Engineer: The surface this binder covers is a patch of nonpolar helical side chains, with glutamates and a loop alongside, on a hydrogenase maturation protease from Verrucomicrobiota.

The target sequence is: MKSEPPHVGGYRAEEGSSSFPILVIGYGNELRGDDAVGPQAARAVSDWNLPQVRALALAQLTPELAEAISQARQVIFVDAAADAEKPTATAQAIGPSPETPALGHASDPRWLLALAKSLFGRCPPAWLVEIPARSFGFGQPLSVEAQQGAEIGLGLIRRICVPQET

The starting design, an 87-residue minibinder, is: MRLEWKRVSDNLLIARAETKSAEIIVILNRFSGYWYLTILVRFFGAPFPDDPTGFKIVAKARFPPDEAIEGAERAAEEVKEELEALE

Folding the sequences together gives this model.
Amino acid sequence: MKSEPPHVGGYRAEEGSSSFPILVIGYGNELRGDDAVGPQAARAVSDWNLPQVRALALAQLTPELAEAISQARQVIFVDAAADAEKPTATAQAIGPSPETPALGHASDPRWLLALAKSLFGRCPPAWLVEIPARSFGFGQPLSVEAQQGAEIGLGLIRRICVPQET
Amino acid sequence: MRLEWKRVSDNLLIARAETKSAEIIVILNRFSGYWYLTILVRFFGAPFPDDPTGFKIVAKARFPPDEAIEGAERAAEEVKEELEALE
Repeated sequence: MKSEPPHVGGYRAEEGSSSFPILVIGYGNELRGDDAVGPQAARAVSDWNLPQVRALALAQLTPELAEAISQARQVIFVDAAADAEKPTATAQAIGPSPETPALGHASDPRWLLALAKSLFGRCPPAWLVEIPARSFGFGQPLSVEAQQGAEIGLGLIRRICVPQET
Repeated sequence: MRLEWKRVSDNLLIARAETKSAEIIVILNRFSGYWYLTILVRFFGAPFPDDPTGFKIVAKARFPPDEAIEGAERAAEEVKEELEALE
């Protein structure tokens, strides 16, 4: 006997309103310098107190997130980018990619989107915001570069969270 | 136990199972020459104590390719037996 089958379509007209949040997931190891920038950005987003936005600060992406992702109106992943050739934060639209392998403690958001689609029938519009990261020493604070990148990254996240005209 | 595997890609297989009290999701993903198992569980009706709305990881393992399906099915059977014992 099942009380809740996996969902393959997402509407709830008769229960009053149910609105899927915009989900912001910042991930990284906060004990490793600039790798903390994702979780710190997520906490800054949470401090905006936008009722349509839910922000999560996590050490890593895990498969448990797939259900919440499948229910979100949009999802924004925020990660440190160790690629020293990017001078500033960027945002790009991303989609599910089940061919991308998942590392144990370092999962790719595209794989997680594929999992959400496969298990729960839905993949929301998704963005990856990457913030430049240069220093990963144990116990180090964010570098100046990561702090400046985080400010730009938060601006990008806010633009995504603010509705555009239809 | 024998699972009905859905092949999502060359690198991702999923299967579902259930008990009277819970839904079980079994995931095999391939990375770097191994298949990695993750088993998720959600209890019908009552939420998990520390995540009242969702699935929780209850098992993780790694298998070489020739052992992955059998290993995952054995692990899923063990999870099912443990859930049934909990009532």

Analyst: Every structure and binding outcome here is computed rather than measured. The binder lays its strands across that patch: its L12 and N29 meet target W111, its I14, I25 and I27 cover target L115, S118 and L119, and its R42 forms a salt bridge with target E67.

Engineer: How would A61->G in the binder change the interaction?

Analyst: It is predicted to make little difference. Neither alanine nor glycine at this fifth-strand position keeps contact with the target. The starting design remains the current lead.

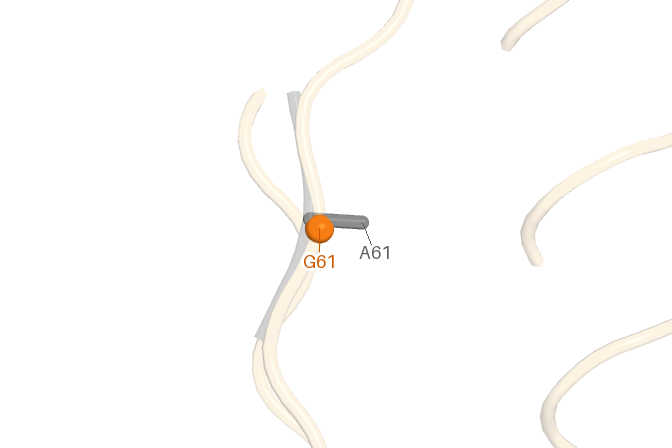
A61->G, with the old side chain gray and the new orange; target residues, blue in close-ups, are too distant to appear. Dashes in these pictures mark polar contacts in a single prediction; a bond that most other predictions lack is treated as absent in the text.

Engineer: With L12->H, would the complex be more or less stable?

Analyst: Far less stable, by prediction. Leucine on the second strand rests against target W111, and a polar imidazole probably suits that nonpolar contact poorly. The candidate cannot be placed reliably, so its contacts are unknown.

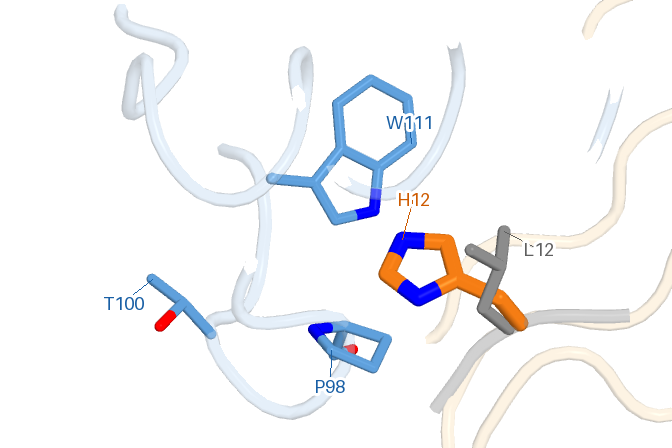
L12->H overlaid on the earlier pose, beside target P98, T100 and W111.

Engineer: Is F31->W favourable or unfavourable for binding?

Analyst: Neither; it looks neutral in the model. This third-strand phenylalanine lies against target P101, A102 and L103. Tryptophan shifts to target A102, L103 and G104, while binder R16 loses its packing against target L119. The loop seems to accept either ring, and phenylalanine stays.

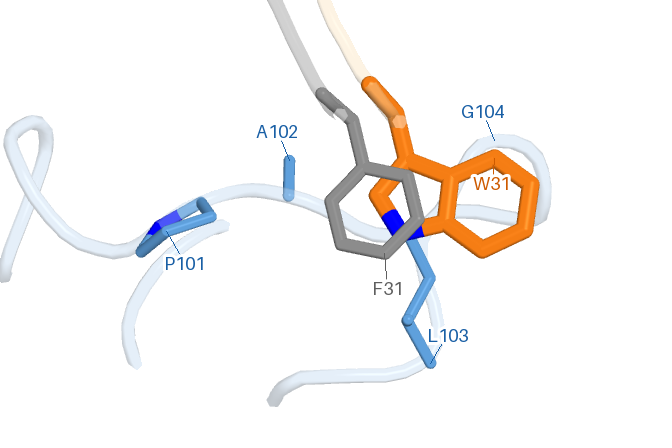
F31->W with target P101, A102, L103 and G104.

Engineer: Will L12->F let the binder engage more strongly?

Analyst: No, weaker engagement is predicted, with no dependable pose. Phenylalanine is nonpolar too, so the site beside target W111 may need leucine's size and shape as well as its hydrophobicity.

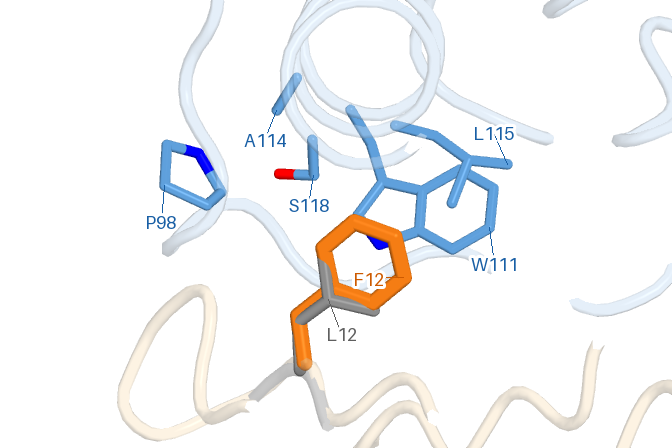
L12->F overlaid on the earlier pose, near target W111, A114 and L115.

Engineer: What would you expect from P52->V?

Analyst: Expect much stronger binding, probably. The loop proline has no lasting target contact, whereas valine reaches L56 on a target strand, and binder T53 now meets target E64. Packing is lost between binder R16 and target L119, and between binder F31 and target A102. Removing proline's constraint may let the loop settle onto the target. This becomes the current lead.

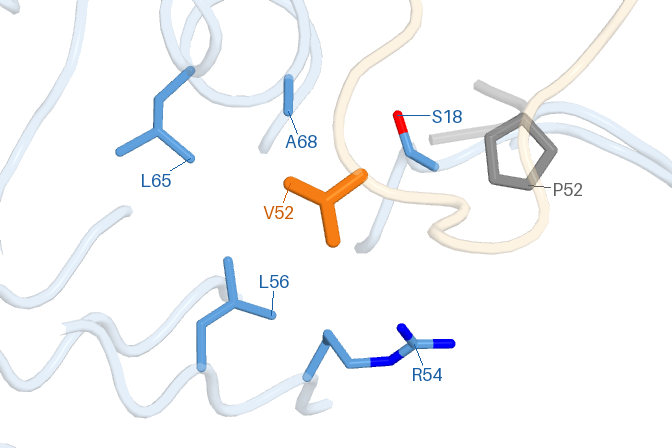
P52->V, with the old binder overlaid on the new pose, near target R54, L56 and A68.

Engineer: How would K56->H affect the interaction?

Analyst: It would weaken it greatly, according to the prediction. The fifth-strand lysine grazes target E64; histidine has no stable contact, and binder I57 loses its backbone hydrogen bond to that glutamate. Losing this bond and a nearby positive charge may outweigh the new packing by binder S9, R16 and L40.

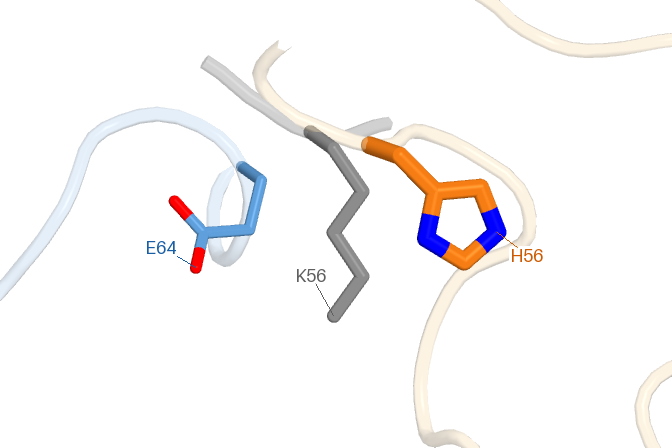
K56->H with target E64.

Engineer: Would I14->S/R30->Y/F55->S make the complex more or less stable?

Analyst: Much less stable, as modelled. Second-strand I14 sits against target S118 and L119, which serine only brushes. Loop F55 covers target E67 and F120; serine hydrogen-bonds to the glutamate but gives up the packing. Neither residue at binder position 30 holds a contact, while binder N29 and F31 lose packing. Reduced nonpolar coverage is a plausible cause, though no substitution is isolated.

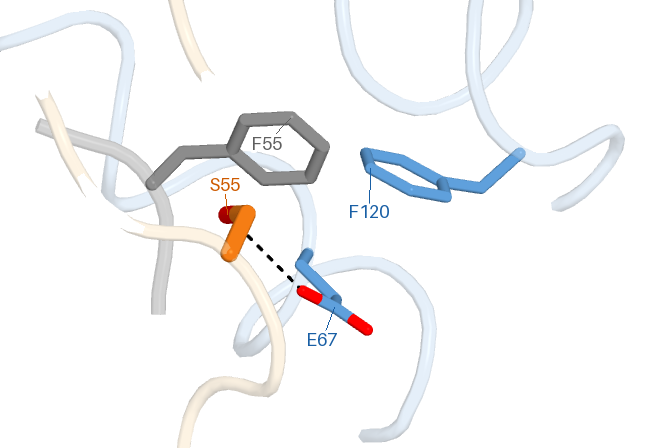
F55->S with target E67 and F120.

Engineer: Is S21->D/I27->L/N29->A favourable for binding?

Analyst: It is predicted to be strongly unfavourable. In the current lead, third-strand I27 and N29 touch target L115 and W111 respectively, while loop S21 has no steady partner. Reshaping that strand's surface may spoil the fit, but without a trustworthy pose the cause stays open.

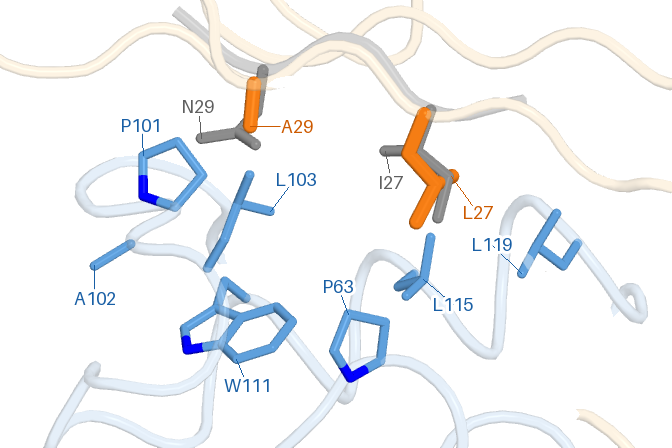
N29->A and I27->L near target W111, L115 and L119.

Engineer: Will F55->W give a stronger hold on the target?

Analyst: Yes, a stronger one is predicted. Tryptophan keeps phenylalanine's packing against target E67 and F120 and adds a hydrogen bond to that glutamate. Indole offers both a broad ring and an NH donor, which likely suits this mixed surface. The current lead now carries P52->V/F55->W.

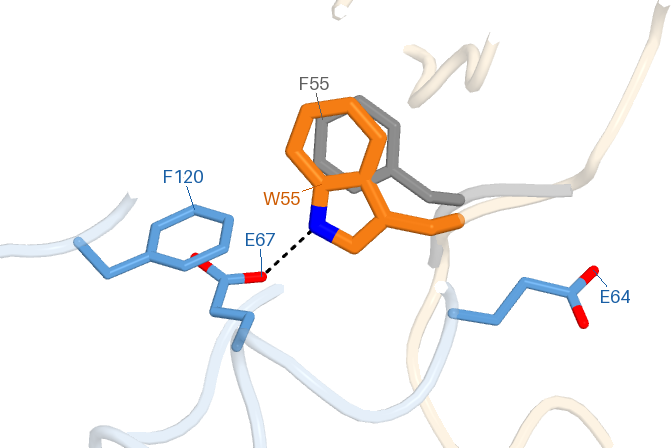
F55->W with target E64, E67 and F120.

Engineer: What should I expect from D10->E?

Analyst: Expect roughly unchanged binding. Either acid in this loop only skims target E99, so the extra length finds no new partner. Binder F31 loses contact with target G104, apparently at little cost. Aspartate stays.

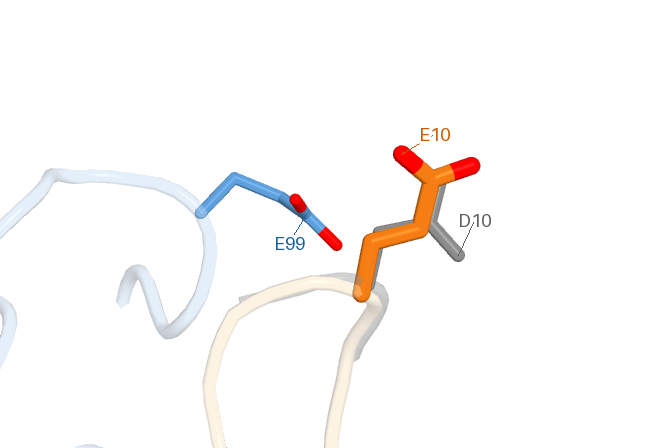
D10->E with target E99.

Engineer: How would I14->V/I25->S/V52->L change the interaction?

Analyst: The model says it would weaken it. Binder V14 still meets target S118 and L119. Third-strand S25 keeps target L119 but loses F120, and loop L52 keeps target R54 but loses L56. Those missing nonpolar contacts may outweigh gains by binder L12, R16 and I27, although the substitutions' effects cannot be separated.

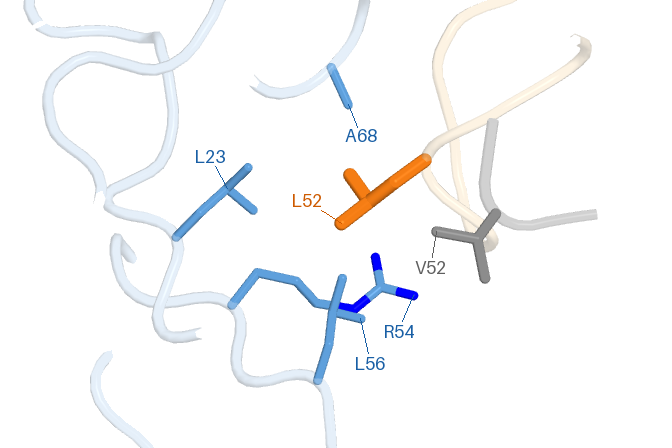
V52->L near target R54, L56 and A68.

Engineer: If A46->S went in, would the complex be more or less stable?

Analyst: About equally stable, by prediction. Neither residue at this loop position stays in touch with the target. Binder N29 gains a hydrogen bond to the backbone of target A102, while binder F31 leaves target G104. The current lead is unchanged.

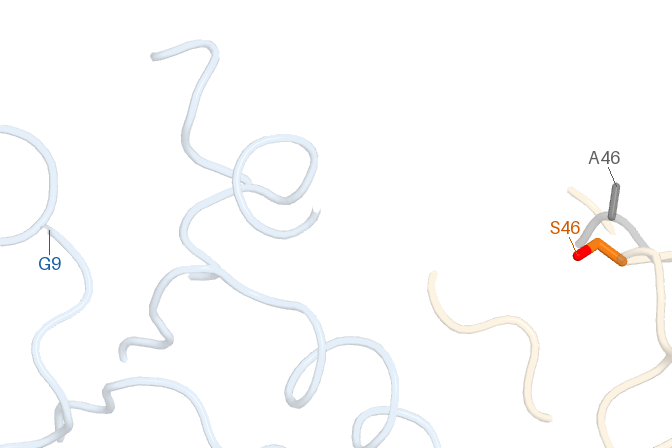
A46->S with target G9.

Engineer: Would you call I14->M/R30->Y/L40->N favourable or unfavourable?

Analyst: Very unfavourable in the prediction, with no reliable placement. Beforehand, binder I14 meets target S118 and L119, binder R30 grazes target P101, and fourth-strand L40 rests on target P63. Methionine changes the shape of one packing residue and asparagine makes another polar; either could hurt, as could the tyrosine.

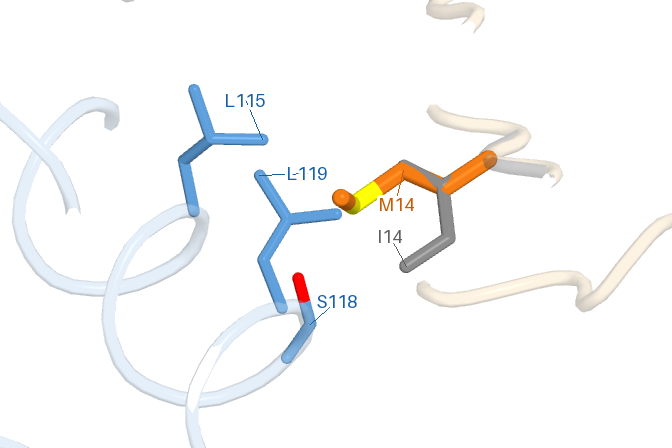
I14->M overlaid on the earlier pose, beside target L115, S118 and L119.

Engineer: Will A46->V make the binder engage more strongly?

Analyst: No, about as strongly, as computed. Like alanine, valine finds no lasting partner, and binder F31 again loses target G104. Added hydrophobicity seems to offer little without a surface to cover, and alanine stays.

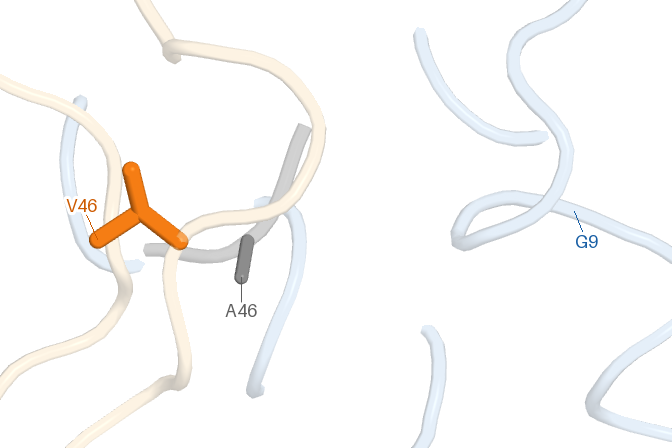
A46->V with target G9.

Engineer: What would you expect with F31->I/L40->Y/K56->R?

Analyst: Expect far weaker binding, likely. In the current lead, F31 contacts target P101 and G104, binder L40 meets target P63, and binder K56 brushes target E64. Arginine preserves the charge, so the lost ring or tyrosine's bulk might be responsible, but the pose is too uncertain to tell.

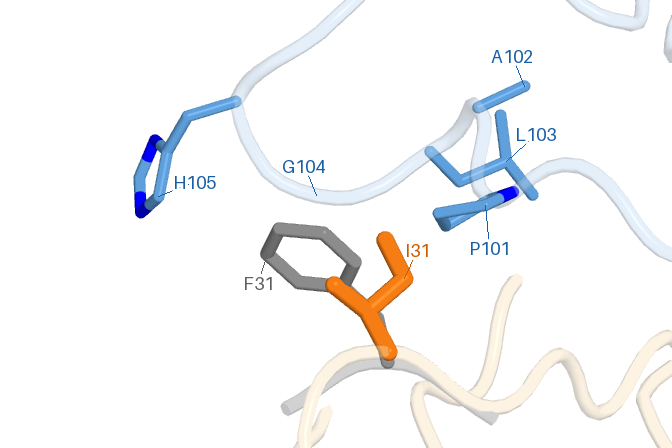
F31->I overlaid on the earlier pose, beside target P101 through H105.

Engineer: How would N11->T/F48->I/D51->G alter the interaction?

Analyst: It is predicted to strengthen it. All lie in binder loops. N11 hydrogen-bonds to the backbone of target E99, whereas threonine bonds to target E99 and T100, including the latter's backbone. Binder position 48 has no steady contact either way, and binder G51 newly grazes target R54. Threonine's hydroxyl or glycine's flexibility may help, but the credit belongs to the set, which is carried forward.

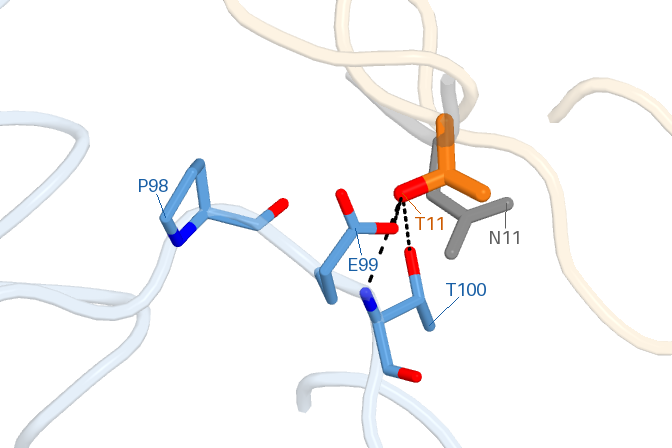
N11->T with target P98, E99 and T100.

Engineer: Which design comes out best overall?

Analyst: The one carrying N11->T/F48->I/D51->G/P52->V/F55->W. It is predicted to bind far better than the start, with a confidently modelled interface.

Its sequence is: MRLEWKRVSDTLLIARAETKSAEIIVILNRFSGYWYLTILVRFFGAPIPDGVTGWKIVAKARFPPDEAIEGAERAAEEVKEELEALE

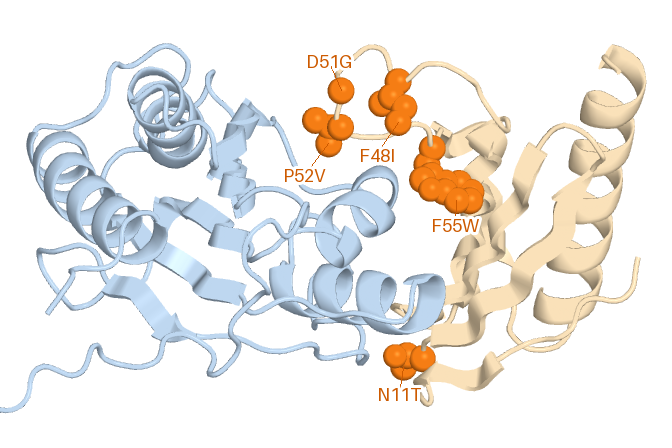
The final complex, with the target pale blue, the binder pale orange and side chains that differ from the start as orange spheres.

Engineer: So what does this target want from a binder?

Analyst: The predictions favour a closely fitted aliphatic face: binder L12, I14, I25 and I27 over target W111, L115, L119 and F120, with binder L40 on target P63 and an aromatic ring at binder position 31 against the target loop.

Around that face, they favour valine at 52 against target L56 and tryptophan at 55 against target E67 and F120. The best design also keeps its positive R42 paired with target E67, retains K56, and uses T11 to hydrogen-bond with target E99 and T100.

They argue against histidine or phenylalanine at binder position 12 and histidine at 56. Small polar replacements at 14, 25, 40 and 55 also look risky, though that evidence comes only from combined substitutions. The changes tried at 10, 46 and 61, which have little or no target contact, offer no predicted gain.